Designing a minibinder against MntR

A tyrosine on a loop of the transcriptional regulator MntR stood at the center of this binding site, touched by three helices of an 80-residue minibinder. Around it lay short strands, glycines, and patches of acidic and basic side chains. All structures and binding outcomes described here came from computation, and none was measured.

Target sequence: MTATRTEQYIETIYEIVKKKGYARVKDVSQVLEVGLSAVSEMFKKLDEEGYVNYEKYGGVTLTDNGEKLAIKLSEKHRTLREFLIILGIDEKMADDEACEIEHVVKRETMDRLTKFVDFIHRHENPLWLERFKEYYETGKLDECPRTIKKRKDTKH

Starting binder: SDDDDDEEDDERLRILARQYFEYRRELRRIPGASEEADRLMRQLGQLDDQVPDRDSPEHKEAMRRLFEQLQELRRRHGLQ

Predicted starting complex, target first:
Amino acid sequence: MTATRTEQYIETIYEIVKKKGYARVKDVSQVLEVGLSAVSEMFKKLDEEGYVNYEKYGGVTLTDNGEKLAIKLSEKHRTLREFLIILGIDEKMADDEACEIEHVVKRETMDRLTKFVDFIHRHENPLWLERFKEYYETGKLDECPRTIKKRKDTKH
Amino acid sequence: SDDDDDEEDDERLRILARQYFEYRRELRRIPGASEEADRLMRQLGQLDDQVPDRDSPEHKEAMRRLFEQLQELRRRHGLQ
């Protein structure tokens, strides 16, 4: 069982239990689009690994270890999502892609991304980000007025 | 009364459900209690089938009553 597979299940379970108290096999099967028997087998493995409390007729809740992992994943997701939004990706695509990326990004990279996003948020509406958005759309870096005036003069 | 009350109720339900699963596992080791604990867990599954909207007041109240029955069963067997 891969770490990515474990993380996908734990994150899904966390979102369900936050609102509904516990997660049933059919709840997770619906969200992940995975068969009921595959979910049941994964619940057993997650229980053996100490991430969930699995009861055959009731479903699962998270242990302390499962919750810690889920919270870390939730923080990774939020950071990646906001980074993508800063780059100009729409919120839905950013959310979907953050879910895919969060399982492969290592701690060192996540630490740097977290601080970068925090820095951007603390410097609300930085001018260099507006310049980046113009560069993305036009392919041109906005240069000083003297450079633009120089080109006009050269043509004459 | 709306989103804040719902979020607080969700958190209480999460805590109760976690306790229910932990107590259920504890009671499984007591032969006299294990069968009744299994019955309570099956009733939780039947509740989900009969009242599938777990956000409804009916579902939440029924869950609370099942959690209370398990806590009483636990107490009757000298666990705290």
């Amino acid at each position: 069982m891969t770490a990515t597979r474990t993380e996908q299940y734990i994150e899904t379970i966390y979102e369900i239990v936050k609102k509904k108290g516990y997660a049933r096999v059919k709840d997770v099967s619906q969200v992940l689009e995975v068969g009921l028997s595959a979910v049941s087998e994964m619940f057993k493995k997650l229980d053996e690994e100490g991430y969930v409390n699995y009861e055959k007729y009731g479903g699962v809740t998270l242990t302390d270890n499962g919750e810690k992992l889920a919270i870390k994943l939730s923080e990774k997701h939020r950071t990646l999502r906001e980074f993508l939004i800063i780059l100009g990706i729409d919120e839905k695509m950013a959310d979907d892609e953050a879910c895919e990326i969060e399982h492969v990004v290592k701690r060192e990279t996540m630490d740097r991304l977290t601080k970068f996003v925090d820095f951007i948020h603390r410097h609300e509406n930085p001018l260099w980000l507006e310049r980046f958005k113009e560069y993305y759309e036009t392919g041109k870096l906005d240069e000083c007025p003297r450079t633009i005036k120089k080109r006009k003069d050269t043509k004459h | 009364s709306d989103d804040d009350d719902d979020e607080e109720d969700d958190e209480r339900l999460r805590i109760l459900a976690r306790q229910y699963f932990e107590y259920r596992r504890e009671l499984r080791r007591i032969p006299g209690a294990s069968e009744e604990a299994d019955r309570l867990m099956r009733q939780l599954g039947q509740l989900d089938d009969q009242v599938p909207d777990r956000d409804s007041p009916e579902h939440k109240e029924a869950m609370r009553r099942l959690f209370e029955q398990l806590q009483e069963l636990r107490r009757r067997h000298g666990l705290q």

That tyrosine was target Y22. The binder's first helix lay across it and the neighboring strands, while the second helix and the following loop faced a largely basic patch. Each mutant was made from the best design so far, called the incumbent, and compared with it. Mutations always refer to the binder, and were carried forward only where stated.

1. M41F replaced a second-helix methionine that rested against target E55. Judged against the incumbent, the predicted effect on binding was a reduction. The mutant could not be placed reliably on the target, so its contacts were unknown. A rigid ring may have fitted poorly where a flexible chain had lain.

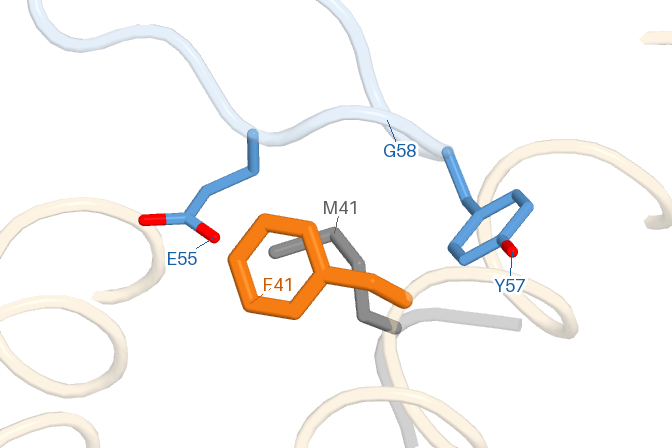
M41F is shown with the old side chain in gray, the new one in orange, and target E55, Y57 and G58 in blue. Here and below, any dashes link polar atoms that lie close in one sampled model; the description keeps to bonds found in a majority of the models.

2. R18I changed a first-helix arginine that formed salt bridges with target D64 and E67 and a hydrogen bond to the backbone of target L62. Incorporating it was predicted to reduce affinity. No dependable pose emerged, but isoleucine offers neither charge nor a side-chain hydrogen bond, which probably mattered beside an acidic patch.

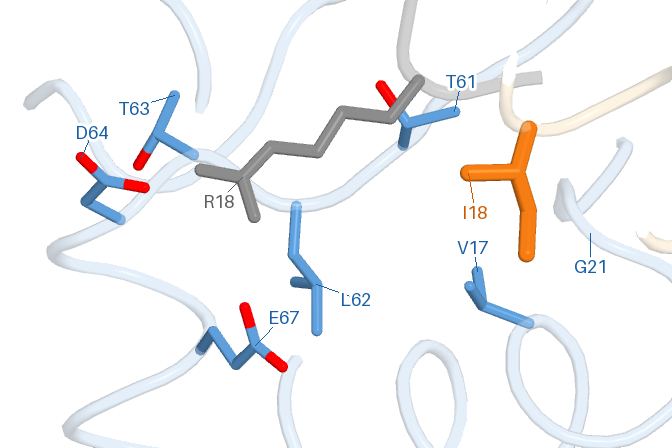
R18I is shown near target L62, D64 and E67.

3. R18V put a smaller branched residue in place of the same arginine, the partner of target D64 and E67. Modeling suggested that the binder lost affinity. Its placement was uncertain, although a second loss with a different size of side chain pointed toward the missing charge.

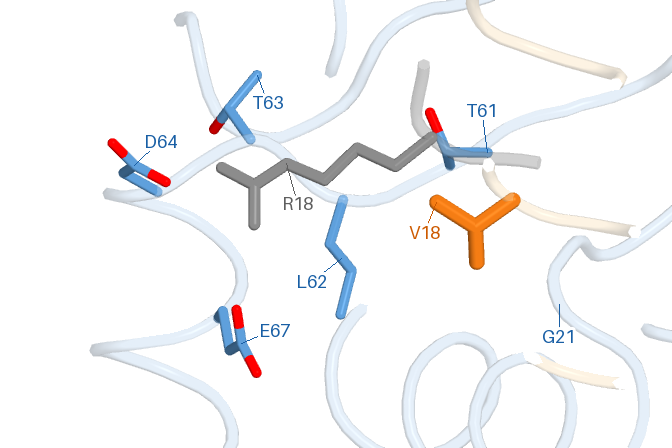
R18V appears with target L62, T63, D64 and E67.

4. R54Q altered a loop arginine that lay against target K20 and Y22, hydrogen-bonded to that tyrosine's backbone, and paired with target D27. Swapped into the incumbent, it severely impaired predicted binding. No trustworthy complex was obtained. Glutamine, shorter and neutral, presumably could not replace arginine's reach or its attraction to the aspartate.

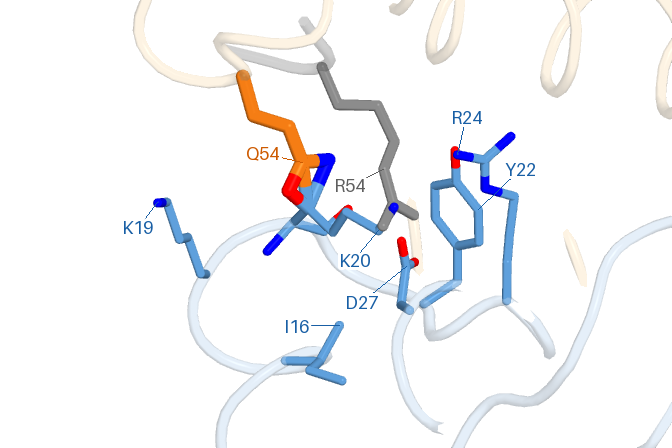
R54Q is shown among target K20, Y22, R24 and D27.

5. L13T changed a first-helix leucine that only grazed target K20 and G21. In terms of computed binding, the mutant was impaired. It had no reliable pose, and such faint original contacts did not explain the loss. Threonine's weaker preference for helices was one possible cause.

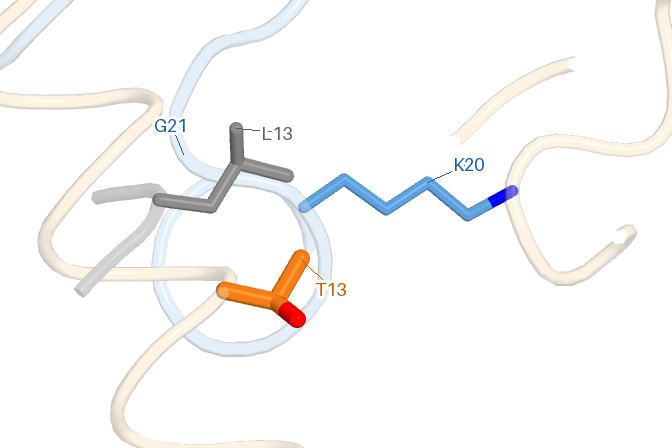
L13T appears beside target K20 and G21.

6. R54Y placed an aromatic ring at the loop position that contacted target K20, Y22 and D27. With this mutation, the complex was expected to form less readily. Its geometry remained unresolved. Tyrosine, like glutamine, removed the positive charge, though its larger surface may have softened the loss.

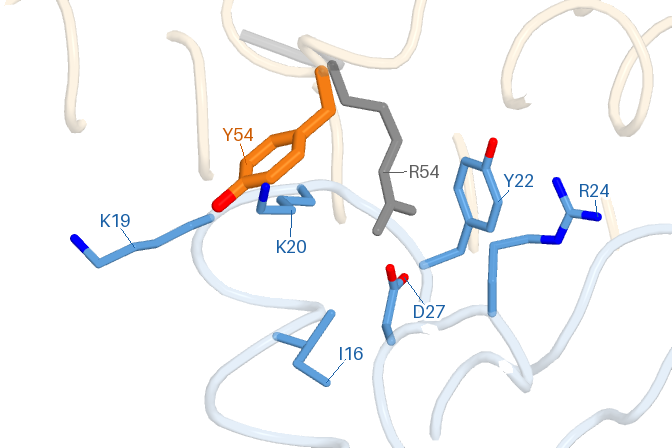
R54Y is laid onto the earlier design's pose, near target K20, Y22 and D27.

7. M41N exchanged the methionine lying against target E55 for a short polar residue. Its modeled effect, relative to the incumbent, was weaker binding. New contacts could not be assigned with confidence. Together with M41F, this suggested that the position suited a side chain both nonpolar and flexible.

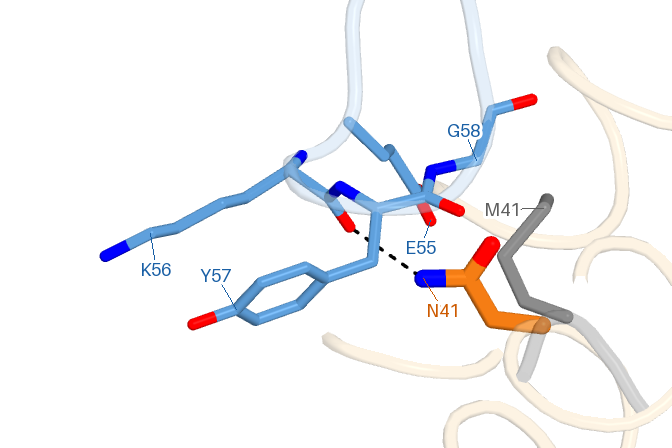
M41N is shown with target E55, K56, Y57 and G58.

8. R25T replaced a first-helix arginine that formed a salt bridge with target D47 and leaned on target N53. Introducing it was predicted to reduce affinity sharply. The mutant found no convincing position on MntR. Threonine was uncharged and probably too short to reach either partner.

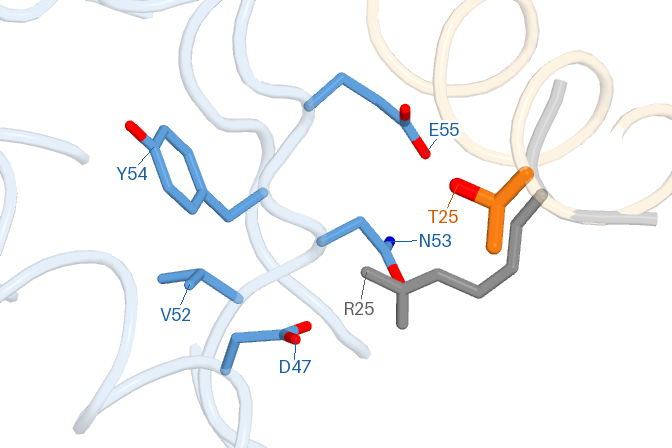
R25T is overlaid on the earlier design's pose, with target D47, N53 and E55.

9. R18Y put a large aromatic residue in place of the arginine that bonded to target L62, D64 and E67. Modeling indicated that the binder lost affinity. The arrangement of the complex was uncertain. Tyrosine has bulk and can donate a hydrogen bond, so its failure alongside isoleucine and valine strengthened the case for a positive charge here.

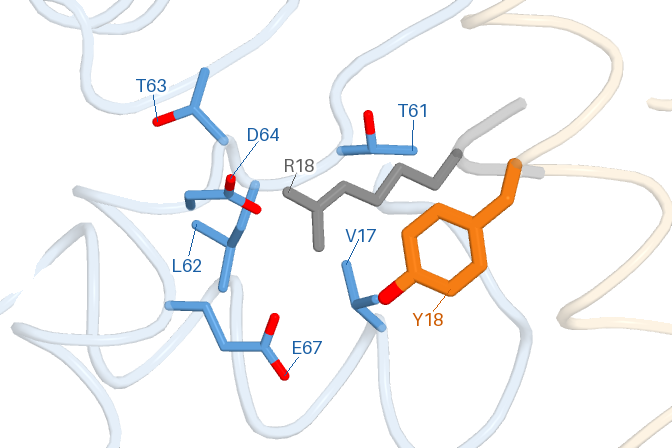
R18Y appears with target L62, D64 and E67.

10. F21H changed the first-helix phenylalanine nestled among target Y22, N53, E55, G58, G59, V60 and T61. Placed in the incumbent, it greatly weakened predicted binding. No pose could be trusted. Histidine is also a flat ring, but it is smaller and more polar, and it likely filled this hollow less well while costing more to remove from water.

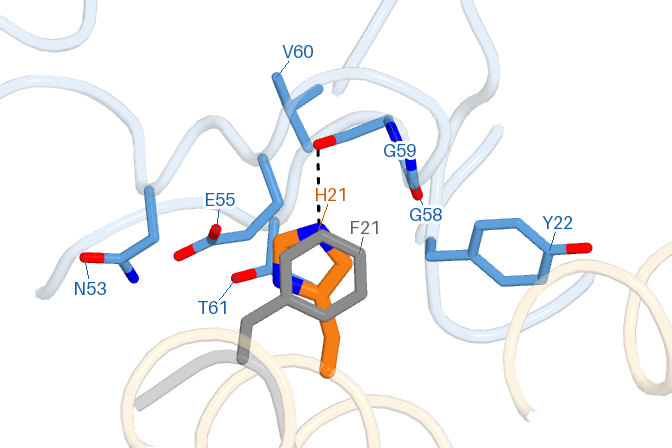
F21H appears among target Y22, N53, G58, G59, V60 and T61.

11. D48P replaced a second-helix aspartate that hydrogen-bonded to target Y22 and formed a salt bridge with target R24. In predicted binding, the mutant was improved, and it became the incumbent. Proline still rested against target R24 but made neither polar bond, so the contacts did not explain the gain. Its ring may have reshaped the local backbone favorably, or spared the cost of partly burying a charge.

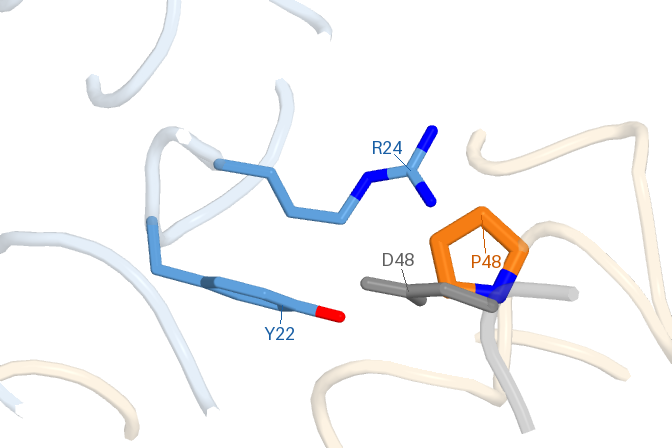
D48P is shown beside target Y22 and R24.

12. P48E exchanged that proline, which lay against target R24, for an acid longer than the original aspartate. With this mutation, the complex was expected to form less readily, and proline stayed. Glutamate formed salt bridges with target K20 and R24 and a hydrogen bond to target Y22, but it also approached the negative charge of target D27. The binder shifted: its R14 traded target V17 for K20, and its R18 lost the salt bridges to target D64 and E67. The local gains apparently came at a greater cost elsewhere.

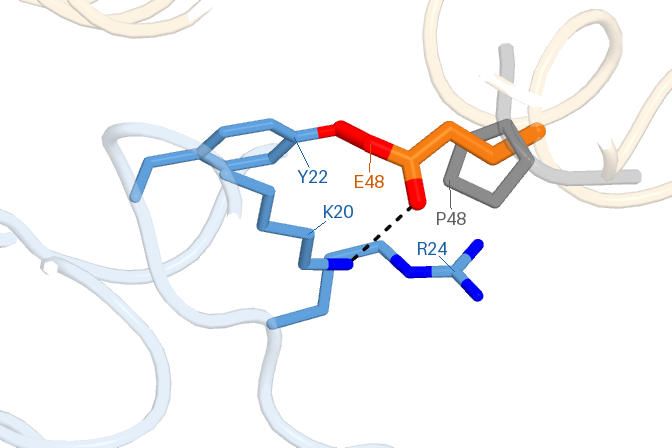
P48E appears with target K20, Y22 and R24.

13. M41F was made in the incumbent carrying D48P, where the methionine touched target E55, Y57 and G58. The predicted effect on binding was a large reduction. No reliable structure of the complex resulted. With methionine fitting closely against this turn of the target, there may have been little room for a stiff ring.

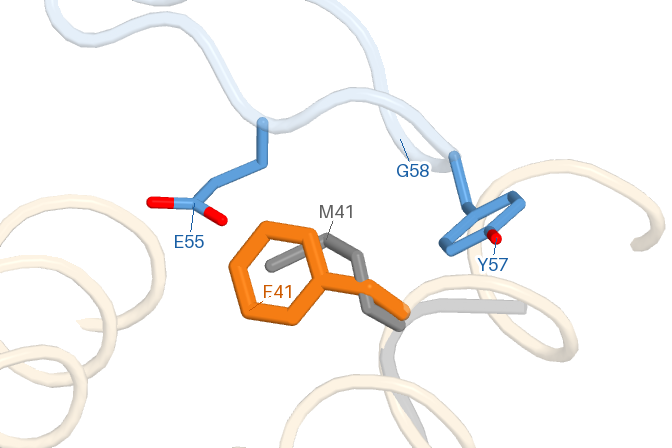
M41F is shown against target E55, Y57 and G58.

14. A17I enlarged a first-helix alanine that sat against target G21. Incorporating it was predicted to reduce affinity. Isoleucine touched both G21 and Y22 of the target, and the backbone of binder G45 gained a hydrogen bond to target R24. However, binder R54 lost its packing and hydrogen bond with target Y22, while also leaving the like charge of target R24. The added bulk probably disturbed the close fit over the target's loop.

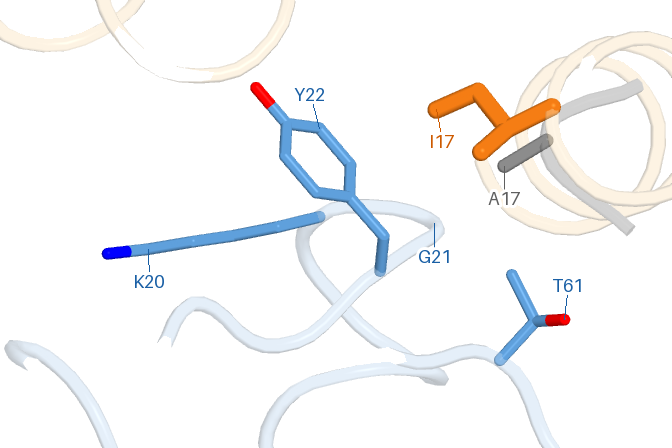
A17I appears near target K20, G21, Y22 and T61.

15. D55Y replaced a loop aspartate that formed a salt bridge with target K20. Modeling suggested that the binder gained a great deal of affinity, and the mutant, which also carried D48P, became the incumbent. The tyrosine itself made no consistent contact with the target. Elsewhere, binder R14 settled against target K18 and hydrogen-bonded to its backbone, and binder R28 gained a hydrogen bond to the backbone of target Y54. Binder R54 gave up its contacts with target Y22 and moved away from the like charge of target R24. The benefit thus seemed indirect, and since A17I had cost R54 the same contacts without a gain, the new first-helix bonds were the likelier explanation.

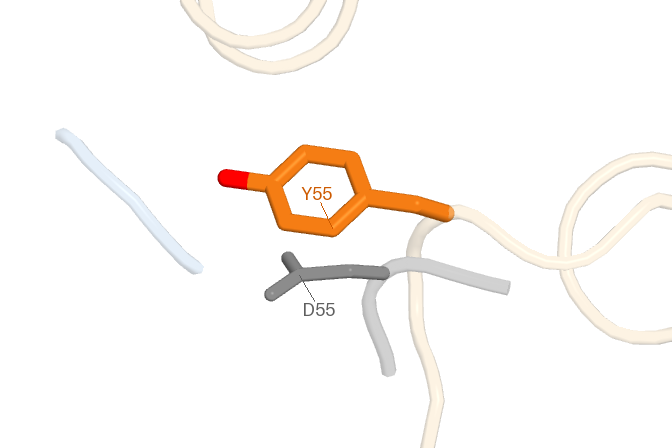
D55Y is shown with the old binder laid onto the new pose, and no target residue is close enough to be drawn.

16. R18K substituted another basic residue for the arginine that paired with target D64 and E67, touched target T63 and bonded to the backbone of target L62. Swapped into the incumbent, it left predicted binding about the same, and arginine was kept. Lysine retained only the salt bridge to target D64. Positive charge appeared to be the main requirement, although the three neutral replacements had been tested in an earlier design.

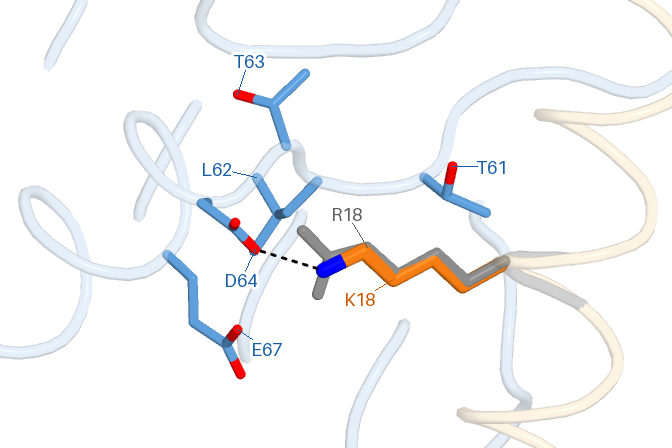
R18K appears with target L62, T63, D64 and E67.

17. M41F was made in the incumbent carrying D48P/D55Y, where the methionine rested on target E55. In computed binding, the mutant was severely impaired. It could not be positioned with any certainty. A loss in three different backgrounds suggested that the ring itself was a poor match for this surface.

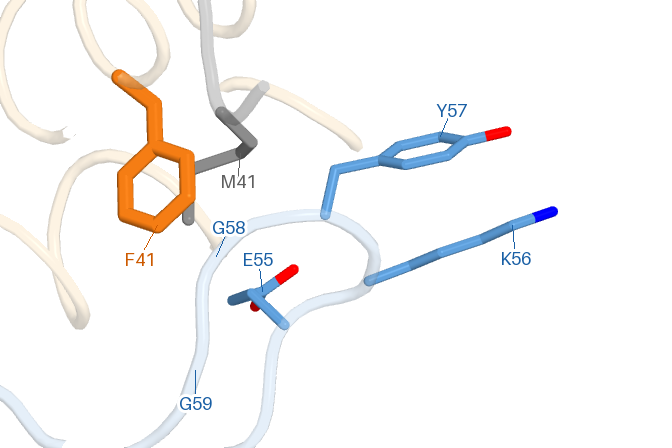
M41F is shown with target E55, K56, Y57, G58 and G59.

18. A17I was made in the same incumbent, where the alanine touched target G21 and Y22. With this mutation, the complex was expected to form far less readily. This time no credible pose was found. The first helix, now held by additional bonds to the target's backbone, may have had less freedom to accommodate a branched side chain.

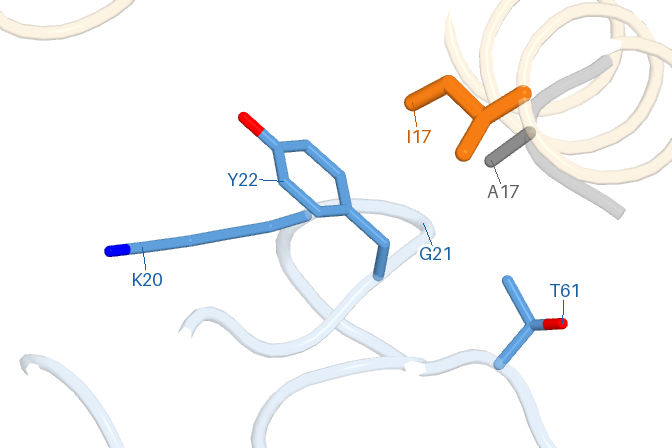
A17I is shown beside target K20, G21, Y22 and T61.

The best design overall was the double mutant D48P/D55Y. It was predicted to bind far better than the starting binder, and its interface was modeled with confidence.

Final binder: SDDDDDEEDDERLRILARQYFEYRRELRRIPGASEEADRLMRQLGQLPDQVPDRYSPEHKEAMRRLFEQLQELRRRHGLQ

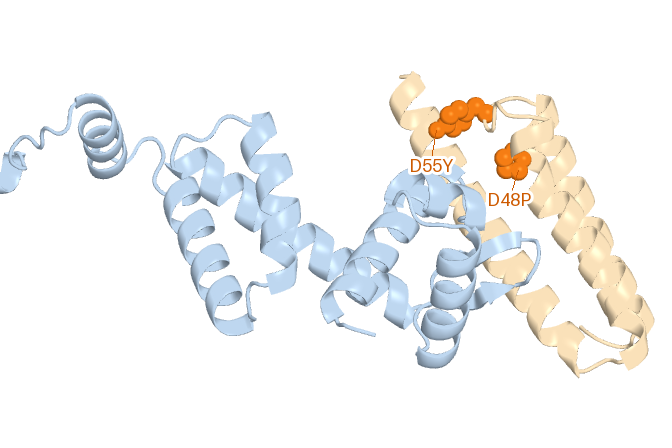
The final complex is shown with the target in pale blue, the binder in pale orange, and the D48P/D55Y side chains as orange spheres.

The predictions favored a binder anchored by its first helix, with a nonpolar aromatic ring at F21 filling the hollow beside target Y22. A small residue suited binder position 17, over target G21, and leucine was preferred to threonine at position 13. The target's acidic patches called for long basic side chains: binder R25 facing target D47, and arginine or lysine at binder position 18 facing target D64.

On the binder's second helix and loop, the predictions favored flexible methionine at position 41, proline at 48, arginine at 54 and tyrosine at 55. They argued against a polar ring at 21, bulk at 17, phenylalanine or asparagine at 41, and neutral replacements for the arginines at 18, 25 and 54. Acids at binder positions 48 and 55 were also disfavored, even though they formed salt bridges with the target's basic patch, so a charge pair had to be judged by its predicted effect on the whole interface.